Biochemist: What does the starting design look like, and how does it sit on its target?

The target is thioredoxin from Deinococcus: MNMHRLNDITFAAGVAEGYTLVDFWAPWCAPCRLIGPVLEELAREYQGRISVAKLNVDESAATALRYRAMSLPTLILFKDGEPVRTTVGAQPKRNLKAMLDSELAQDAD

The starting binder is a nanobody (VHH): QVQLVESGGGLVQPGRSLRLSCAASGYPVALFVMAWYRQAPGKQRELVASIFFSGSTNYADSVKGRFTISRDNGKNTVYLQMNSLKPEDTAVYYCNVLGSDYWGQGTQVTVSS

The predicted pose of the binder on its target:
């Protein structure tokens, strides 16, 4: 299983424990589609350490508004239900890995 | 990295119309929740209208039925059509991503006899 699909109903439980990287996206968003495969790679590489999920903003506007995902794509890293890192726009895989590794290293300290 | 430039303001008589433009560059405007704000002298900046990714719109009560926000993705531009203008609509108007902290110069709208 590569990525979980979250919505307004399932979101709180879906990010409640551990690290979850959530992709706020839409099917018609071309940059969102470009990063999809990168996120699937990250889901495999960080299995057991970081969960990767996605939320379609057309279907779940309330969560997008709540966490201020006001541009697409937006990635938010949650730790135990709280947002801890945000990136906007399509980012290279190396930038996303650097962000994830930095947060994991801080947690180990 | 997205640049937003407002234009179309001016001096108009009450009851007339203006269309404001917000030209975006550097990123597709459809990928933002876009909003128009206004700030009259001595007042707080207020949200006037917003347009969500789906095209759904929202308006302040003071402008409902008179103002229309729209988006032209081909021109990468957001518009505010302002009809039946009143003196209390006098303000500097700003476009922005909803909830953003940074602000441009805006465009002045003055409604006066």
């Amino acid at each position: 299983m590569n990525m979980h699909r979250l919505n307004d109903i399932t979101f709180a439980a879906g990010v409640a424990e551990g690290y979850t990287l959530v992709d706020f996206w839409a099917p018609w968003c071309a940059p969102c589609r470009l990063i999809g495969p990168v996120l699937e790679e990250l889901a495999r590489e960080y299995q057991g350490r970081i969960s990767v999920a996605k939320l379609n903003v057309d279907e779940s506007a309330a969560t997008a508004l709540r966490y201020r995902a006001m541009s697409l794509p937006t990635l938010i890293l949650f730790k135990d239900g709280e947002p801890v890192r945000t990136t906007v726009g399509a980012q290279p895989k190396r930038n996303l890995k650097a962000m994830l590794d930095s947060e994991l290293a801080q947690d180990a300290d | 990295q997205v640049q937003l430039v407002e234009s179309g303001g001016g001096l108009v008589q009450p009851g007339r119309s203006l269309r404001l433009s917000c030209a975006a560059s550097g990123y597709p405007v459809a990928l933002f929740v876009m909003a128009w704000y206004r700030q009259a002298p001595g007042k707080q900046r207020e949200l006037v209208a917003s347009i969500f990714f789906s095209g759904s719109t929202n308006y302040a009560d003071s402008v409902k039925g008179r103002f229309t926000i729209s988006r032209d993705n081909g021109k990468n531009t957001v518009y505010l059509q302002m009809n039946s203008l009143k003196p209390e609509d006098t303000a500097v108007y700003y476009c922005n991503v909803l909830g953003s902290d940074y602000w441009g110069q805006g465009t002045q709208v003055t409604v006066s006899s």

Structural biologist: All structures and binding outcomes here are computational estimates, and none has been measured. Numbering runs sequentially along each chain, without an antibody scheme.

The nanobody sits mostly on target loops. In its CDR1, L31 lies against the target's W28, C29, P31 and L72, and F32 rests on S71. Binder L31 and V33 form backbone-to-backbone hydrogen bonds with target L72 and M70, respectively, and binder Y27 also bonds to the L72 backbone. In CDR2, F52 meets the target's helical A61 and L65, while F53 nestles among W28, V57, M70, S71 and L72. The side chains of binder V33 and of V97 and L98 in CDR3 gather around target M70.

Biochemist: Taking this design as the reference, what does S54H do in CDR2?

Structural biologist: It is predicted to impair binding severely. The binder's serine only grazes target D58, and with histidine the complex cannot be modelled reliably. The ring may be too bulky here, though no contacts are available to confirm that. We keep the starting design.

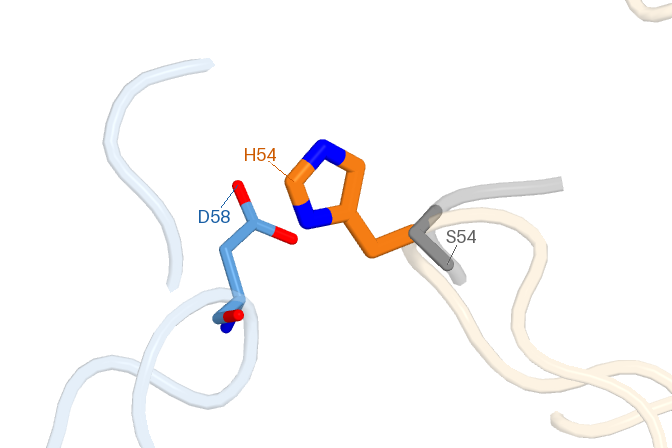
S54H near target D58, with the old side chain in gray, the new one in orange and target residues in blue. Each close-up shows one of several predicted models, with close polar atoms joined by dashes; only those that persist from model to model count as bonds in the text.

Biochemist: What about its neighbor, with F53Y?

Structural biologist: That is predicted to improve binding. The ring keeps its contacts with target W28, V57, M70, S71 and L72, and gains hydrogen bonds to the backbone of A69, M70 and S71. Tyrosine's hydroxyl probably satisfies polar backbone groups that phenylalanine could only sit beside. This variant becomes the reference.

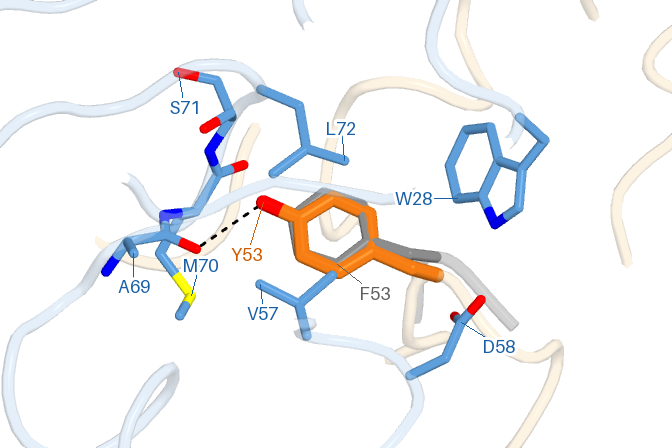
F53Y among target W28, V57 and the stretch from A69 to L72.

Biochemist: How do F32Q and V33E fare together in CDR1?

Structural biologist: The pair is predicted to impair binding heavily. Binder F32 lay against target S71 and V33 against M70, but the variant has no trustworthy placement. A charged glutamate beside a hydrophobic methionine is a plausible cause, although this variant cannot separate the substitutions. Neither is retained.

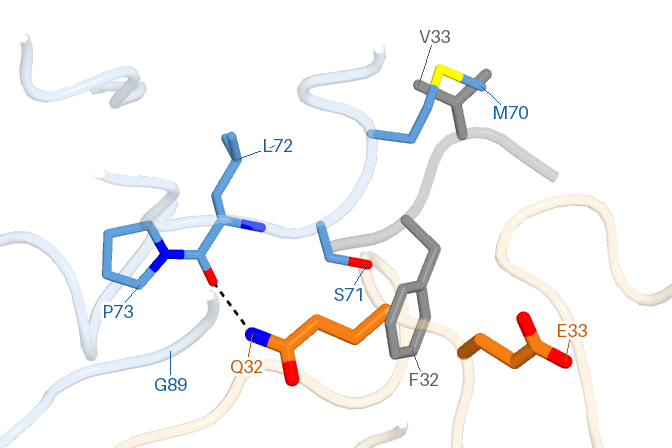
F32Q and V33E with target M70, S71, L72, P73 and G89.

Biochemist: And A30L, in the same binder loop?

Structural biologist: Predicted binding is essentially unchanged. Alanine only brushes target W28, whereas leucine settles against it. That extra hydrophobic contact seems to bring little, so alanine stays.

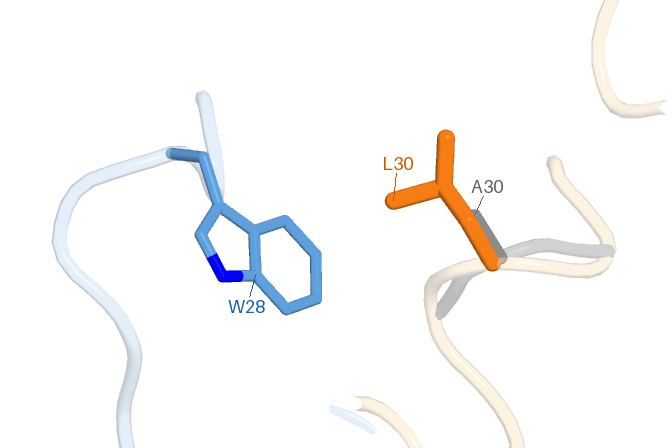
A30L beside target W28.

Biochemist: What happens when F32Q is paired with S54N?

Structural biologist: Together they are predicted to improve binding. Binder Q32 still lies against target S71 and now hydrogen-bonds to it, as an amide can and a phenyl ring cannot. Binder N54 skims D58, much as serine did. The new bond is the likelier source of the gain, but neither substitution is isolated. Since glutamine is accommodated here, suspicion for the earlier pair shifts toward V33E. Both F32Q and S54N enter the reference.

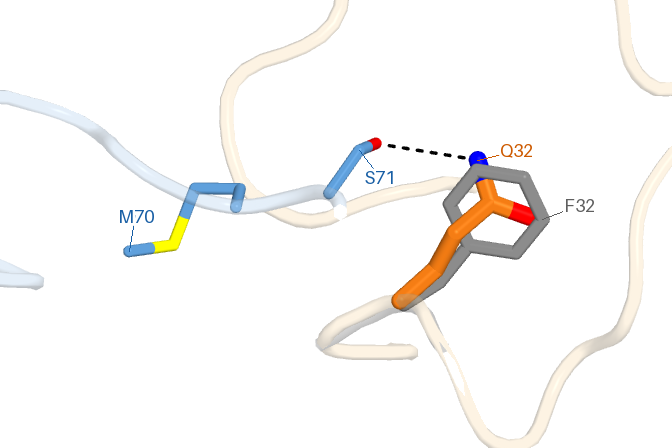
F32Q next to target M70 and S71.

Biochemist: How does the swap between isomers, L31I, turn out?

Structural biologist: It is predicted to impair binding greatly. Isoleucine preserves the contacts with target W28, C29 and P31 and the backbone bond to L72, but no longer nestles against L72. That loss may contribute, and branching right beside the backbone may fit this spot poorly. Leucine is kept.

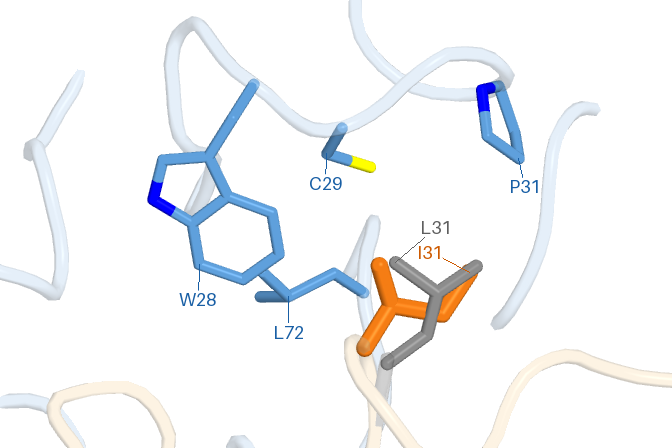
L31I with target W28, C29, P31 and L72.

Biochemist: What does V33M give?

Structural biologist: A large impairment of binding is predicted. Methionine retains valine's backbone bond and side-chain contact with target M70, and also reaches L65, so the contacts do not explain the result. Perhaps the longer chain crowds the space around M70. The reference keeps valine.

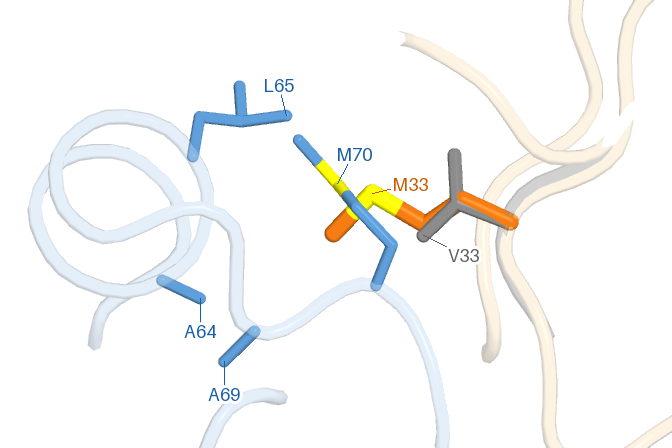
V33M near target A64, L65, A69 and M70.

Biochemist: And a smaller residue there, V33A?

Structural biologist: This is also predicted to impair binding, though less severely. Alanine keeps both kinds of interaction with target M70. Elsewhere, binder Y27 picks up a contact with target G89, and binder F52 with M70. Those additions do not account for a loss, but alanine may leave space unfilled. Valine seems the best-fitting size and stays.

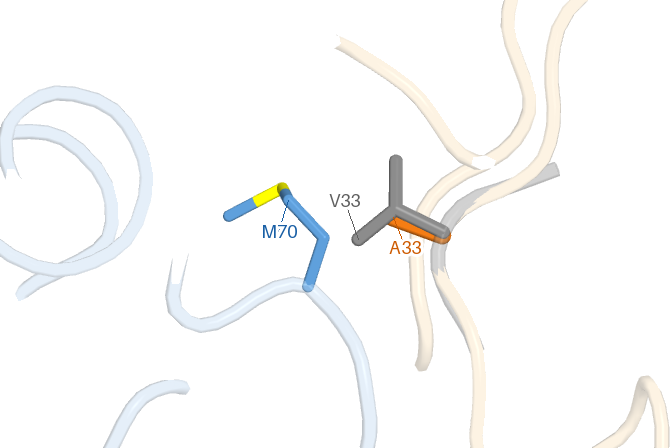
V33A against target M70.

Biochemist: Back in CDR2, what is the effect of Y53A?

Structural biologist: Binding is predicted to be drastically impaired, and no dependable arrangement of the complex emerges. A methyl group can neither span the space between target W28, V57 and M70 nor supply tyrosine's side-chain hydrogen bonds. That suggests Y53 anchors the binder, and it is retained.

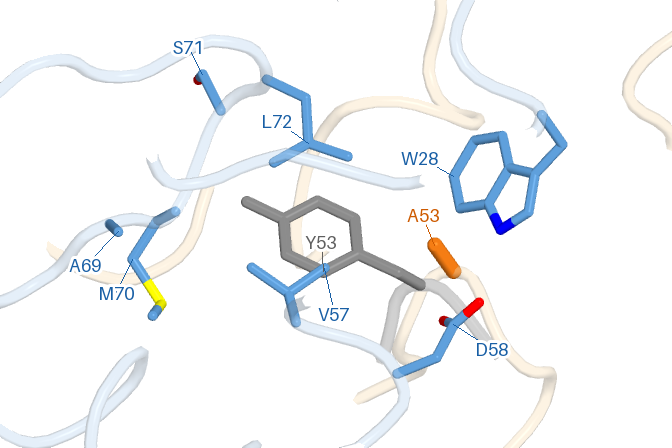
Y53A laid onto the earlier design's pose, with target W28, V57 and A69 to L72.

Biochemist: What about Y27H in CDR1?

Structural biologist: The substitution is predicted to impair binding. Tyrosine hydrogen-bonds to the backbone of target L72, while histidine makes only glancing contact with that residue. It is aromatic and polar too, but probably too short to make the bond. The reference is unchanged.

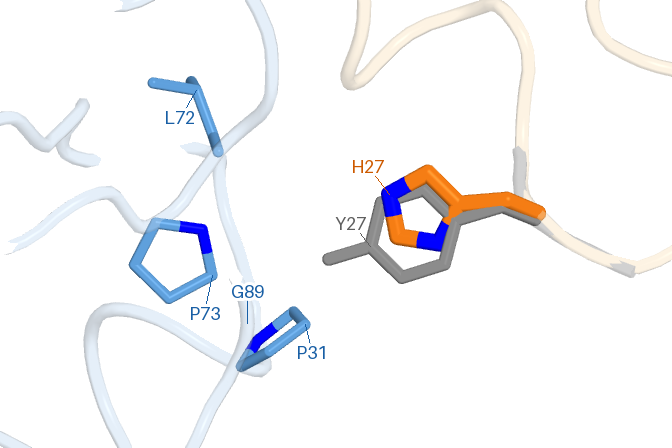
Y27H near target P31, L72, P73 and G89.

Biochemist: And Y27D?

Structural biologist: Here the prediction is a sharp impairment of binding. The bond to target L72 disappears, and aspartate has no consistent contact with the target. It is shorter still, and its negative charge may be unwelcome near this largely nonpolar patch. We stay with tyrosine.

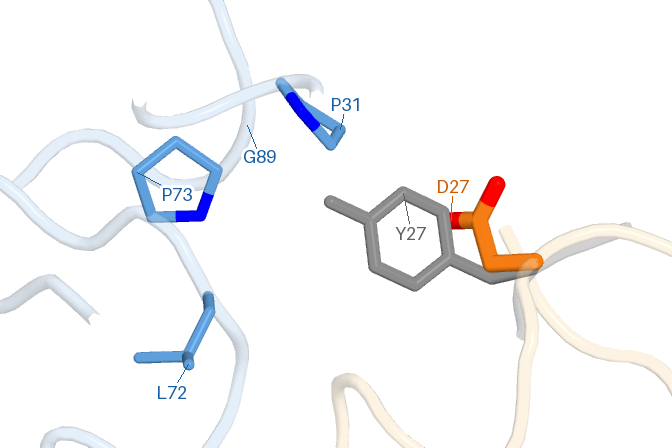
Y27D with target P31, L72, P73 and G89.

Biochemist: How does F52L do in CDR2?

Structural biologist: Leucine is predicted to impair binding. Phenylalanine rests against target A61 and L65, but leucine makes no lasting contact. Hydrophobicity alone appears insufficient, and reaching that helix may take the length and breadth of a ring. The substitution is dropped.

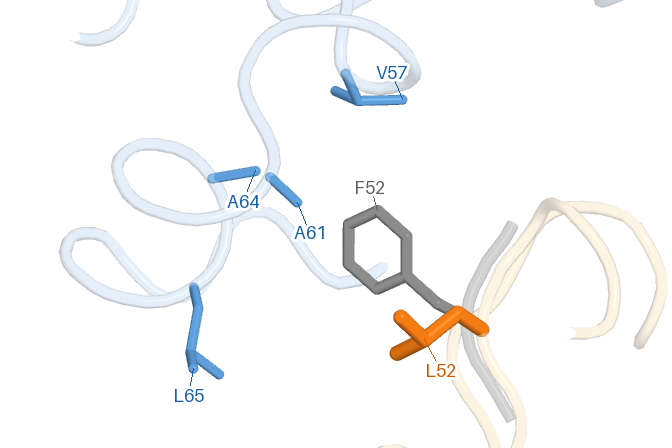
F52L with target V57, A61, A64 and L65.

Biochemist: What comes of L31F together with F52Y?

Structural biologist: Predicted binding stays about level. Binder Y52 keeps target A61 and L65, and adds both a contact with V57 and a hydrogen bond to its backbone. Binder F31 keeps W28, C29, P31 and the backbone bond to L72, but stops lying against L72. The bond from binder Q32 to target S71 also goes. Gains and losses may cancel. Isoleucine lost the same L72 contact and fared much worse, so that loss may not be its whole story. The reference stands.

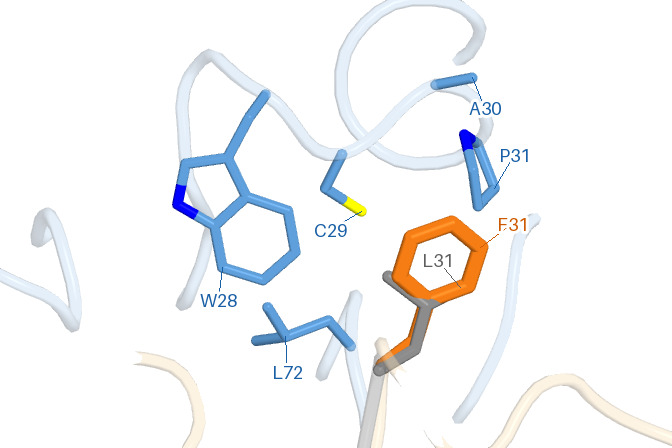
L31F with target W28, C29, A30, P31 and L72.

Biochemist: What does Y27N do?

Structural biologist: It is predicted to impair binding, though not as much as aspartate. Asparagine likewise loses the bond to target L72 and finds no stable partner. Being similar in size but neutral, it suggests that short reach costs something and negative charge costs more. Y27 remains.

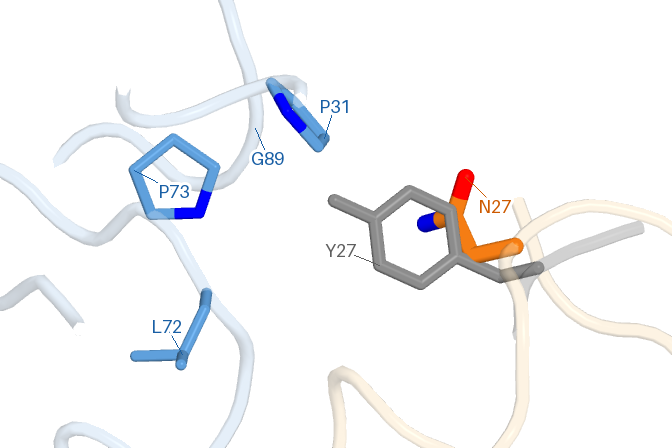
Y27N beside target P31, L72, P73 and G89.

Biochemist: And Y53K in CDR2?

Structural biologist: With lysine, binding is predicted to be strongly impaired, and the binder's placement becomes uncertain. Lysine is long and can donate hydrogen bonds, but it lacks a flat face and would bring a charge among target W28, V57 and M70. Either could explain the result, and it is not adopted.

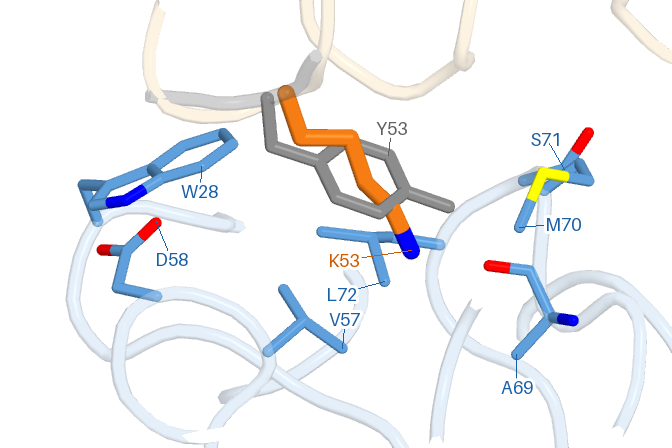
Y53K laid onto the earlier design's pose, with target W28, V57, D58 and A69 to L72.

Biochemist: What about an uncharged side chain, Y53L?

Structural biologist: That too is predicted to impair binding severely, again without a reliable model of the complex. Leucine is hydrophobic like much of the surrounding target surface, but has neither ring nor hydroxyl. Since phenylalanine gave a defined interface, the aromatic shape probably matters most, with the hydroxyl adding to it. Tyrosine stays.

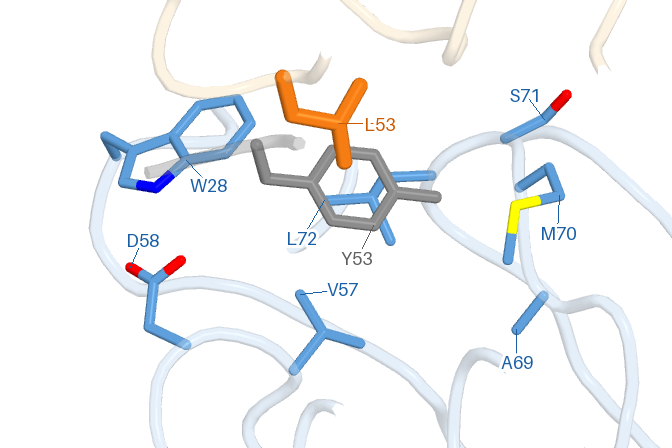
Y53L among target W28, V57 and A69 to L72.

Biochemist: How does A30F fare in CDR1?

Structural biologist: No appreciable change in binding is predicted. Like leucine, phenylalanine turns alanine's faint touch on target W28 into a fuller contact. This binder position seems to be peripheral, tolerating bulk without rewarding it, so alanine is kept.

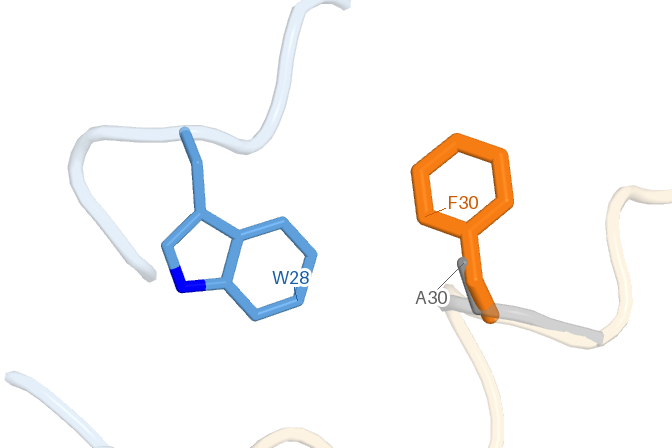
A30F next to target W28.

Biochemist: What do F52R and Y53R do together?

Structural biologist: They are predicted to impair binding substantially, leaving no credible docking arrangement. Positive charges replace the ring against target A61 and L65 and the ring beside W28 and M70. Their effects cannot be separated, although the other results at binder position 53 suggest that losing tyrosine could be enough. Neither is carried forward.

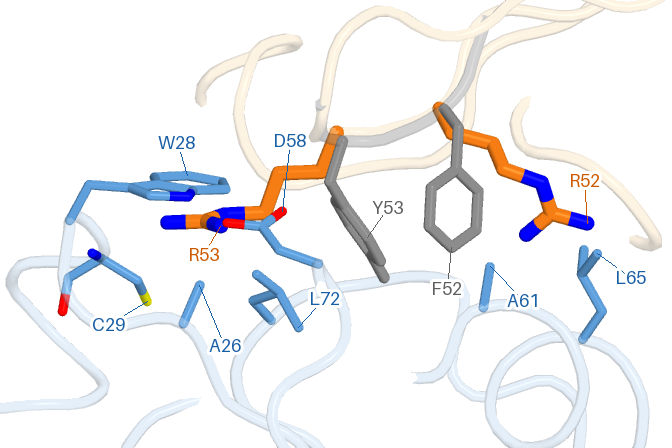
F52R and Y53R laid onto the earlier design's pose, with target W28, D58, A61, L65 and L72.

Biochemist: And F52Y by itself?

Structural biologist: Alone, it is predicted to improve binding. The ring stays against target A61 and L65, extends its contact to V57 and hydrogen-bonds to the V57 backbone. As at binder position 53, a hydroxyl seems to add a polar link without sacrificing the ring's fit. This also implies that L31F offset the benefit in the earlier pair. F52Y joins the reference.

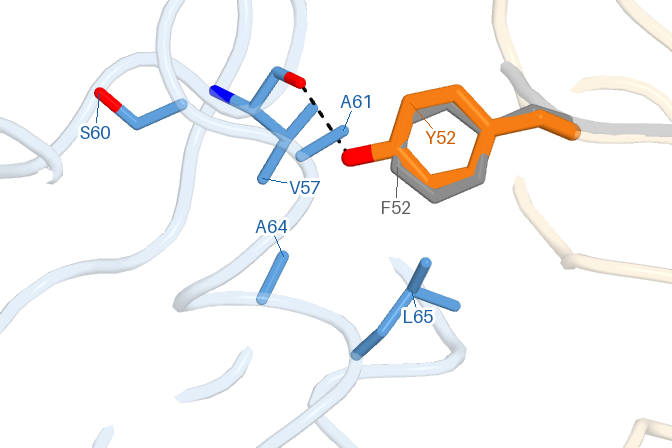
F52Y with target V57, S60, A61, A64 and L65.

Biochemist: Which design is best overall?

Structural biologist: That one, carrying F32Q, F52Y, F53Y and S54N. Its interface is modelled with confidence, and it is predicted to improve binding greatly over the start.

Its sequence is: QVQLVESGGGLVQPGRSLRLSCAASGYPVALQVMAWYRQAPGKQRELVASIYYNGSTNYADSVKGRFTISRDNGKNTVYLQMNSLKPEDTAVYYCNVLGSDYWGQGTQVTVSS

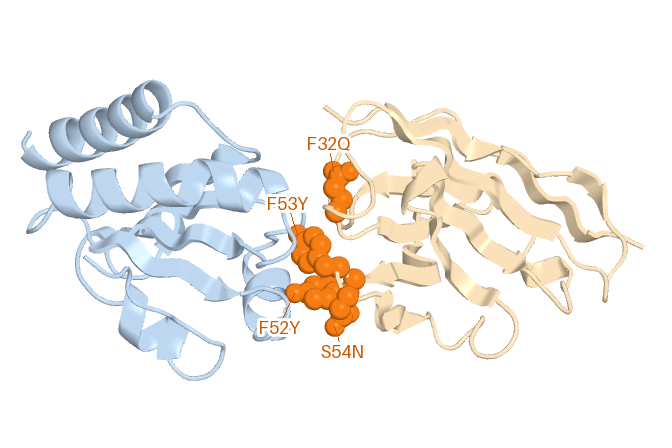
The whole final complex, with the target pale blue, the binder pale orange and the side chains that differ from the start as orange spheres.

Biochemist: So what does this target want from a binder?

Structural biologist: The predictions favor hydrophobic side chains of the right shape, combined with hydrogen bonds to the target's backbone, especially from A69 to L72. Binder position 53 is central and does best with tyrosine, whose ring lies among target W28, V57 and M70. Tyrosine is also preferred at binder position 52, covering target A61 and L65 while bonding to V57, and at position 27, where it reaches L72.

In CDR1, L31 and V33 pair with the target's backbone, and their side chains seem closely matched to their surroundings. Binder V97 and L98 complete the contact around target M70, though they were not varied. Glutamine at binder position 32 offers a bond to target S71 and is favored in combination with N54.

The predictions argue against nonaromatic residues at binder positions 52 and 53, shorter ones at 27, isoleucine and probably phenylalanine at 31, a larger or smaller residue at 33, and histidine at 54. Every variant that introduced a full charge fared poorly, and extra bulk at binder position 30 brings no predicted gain.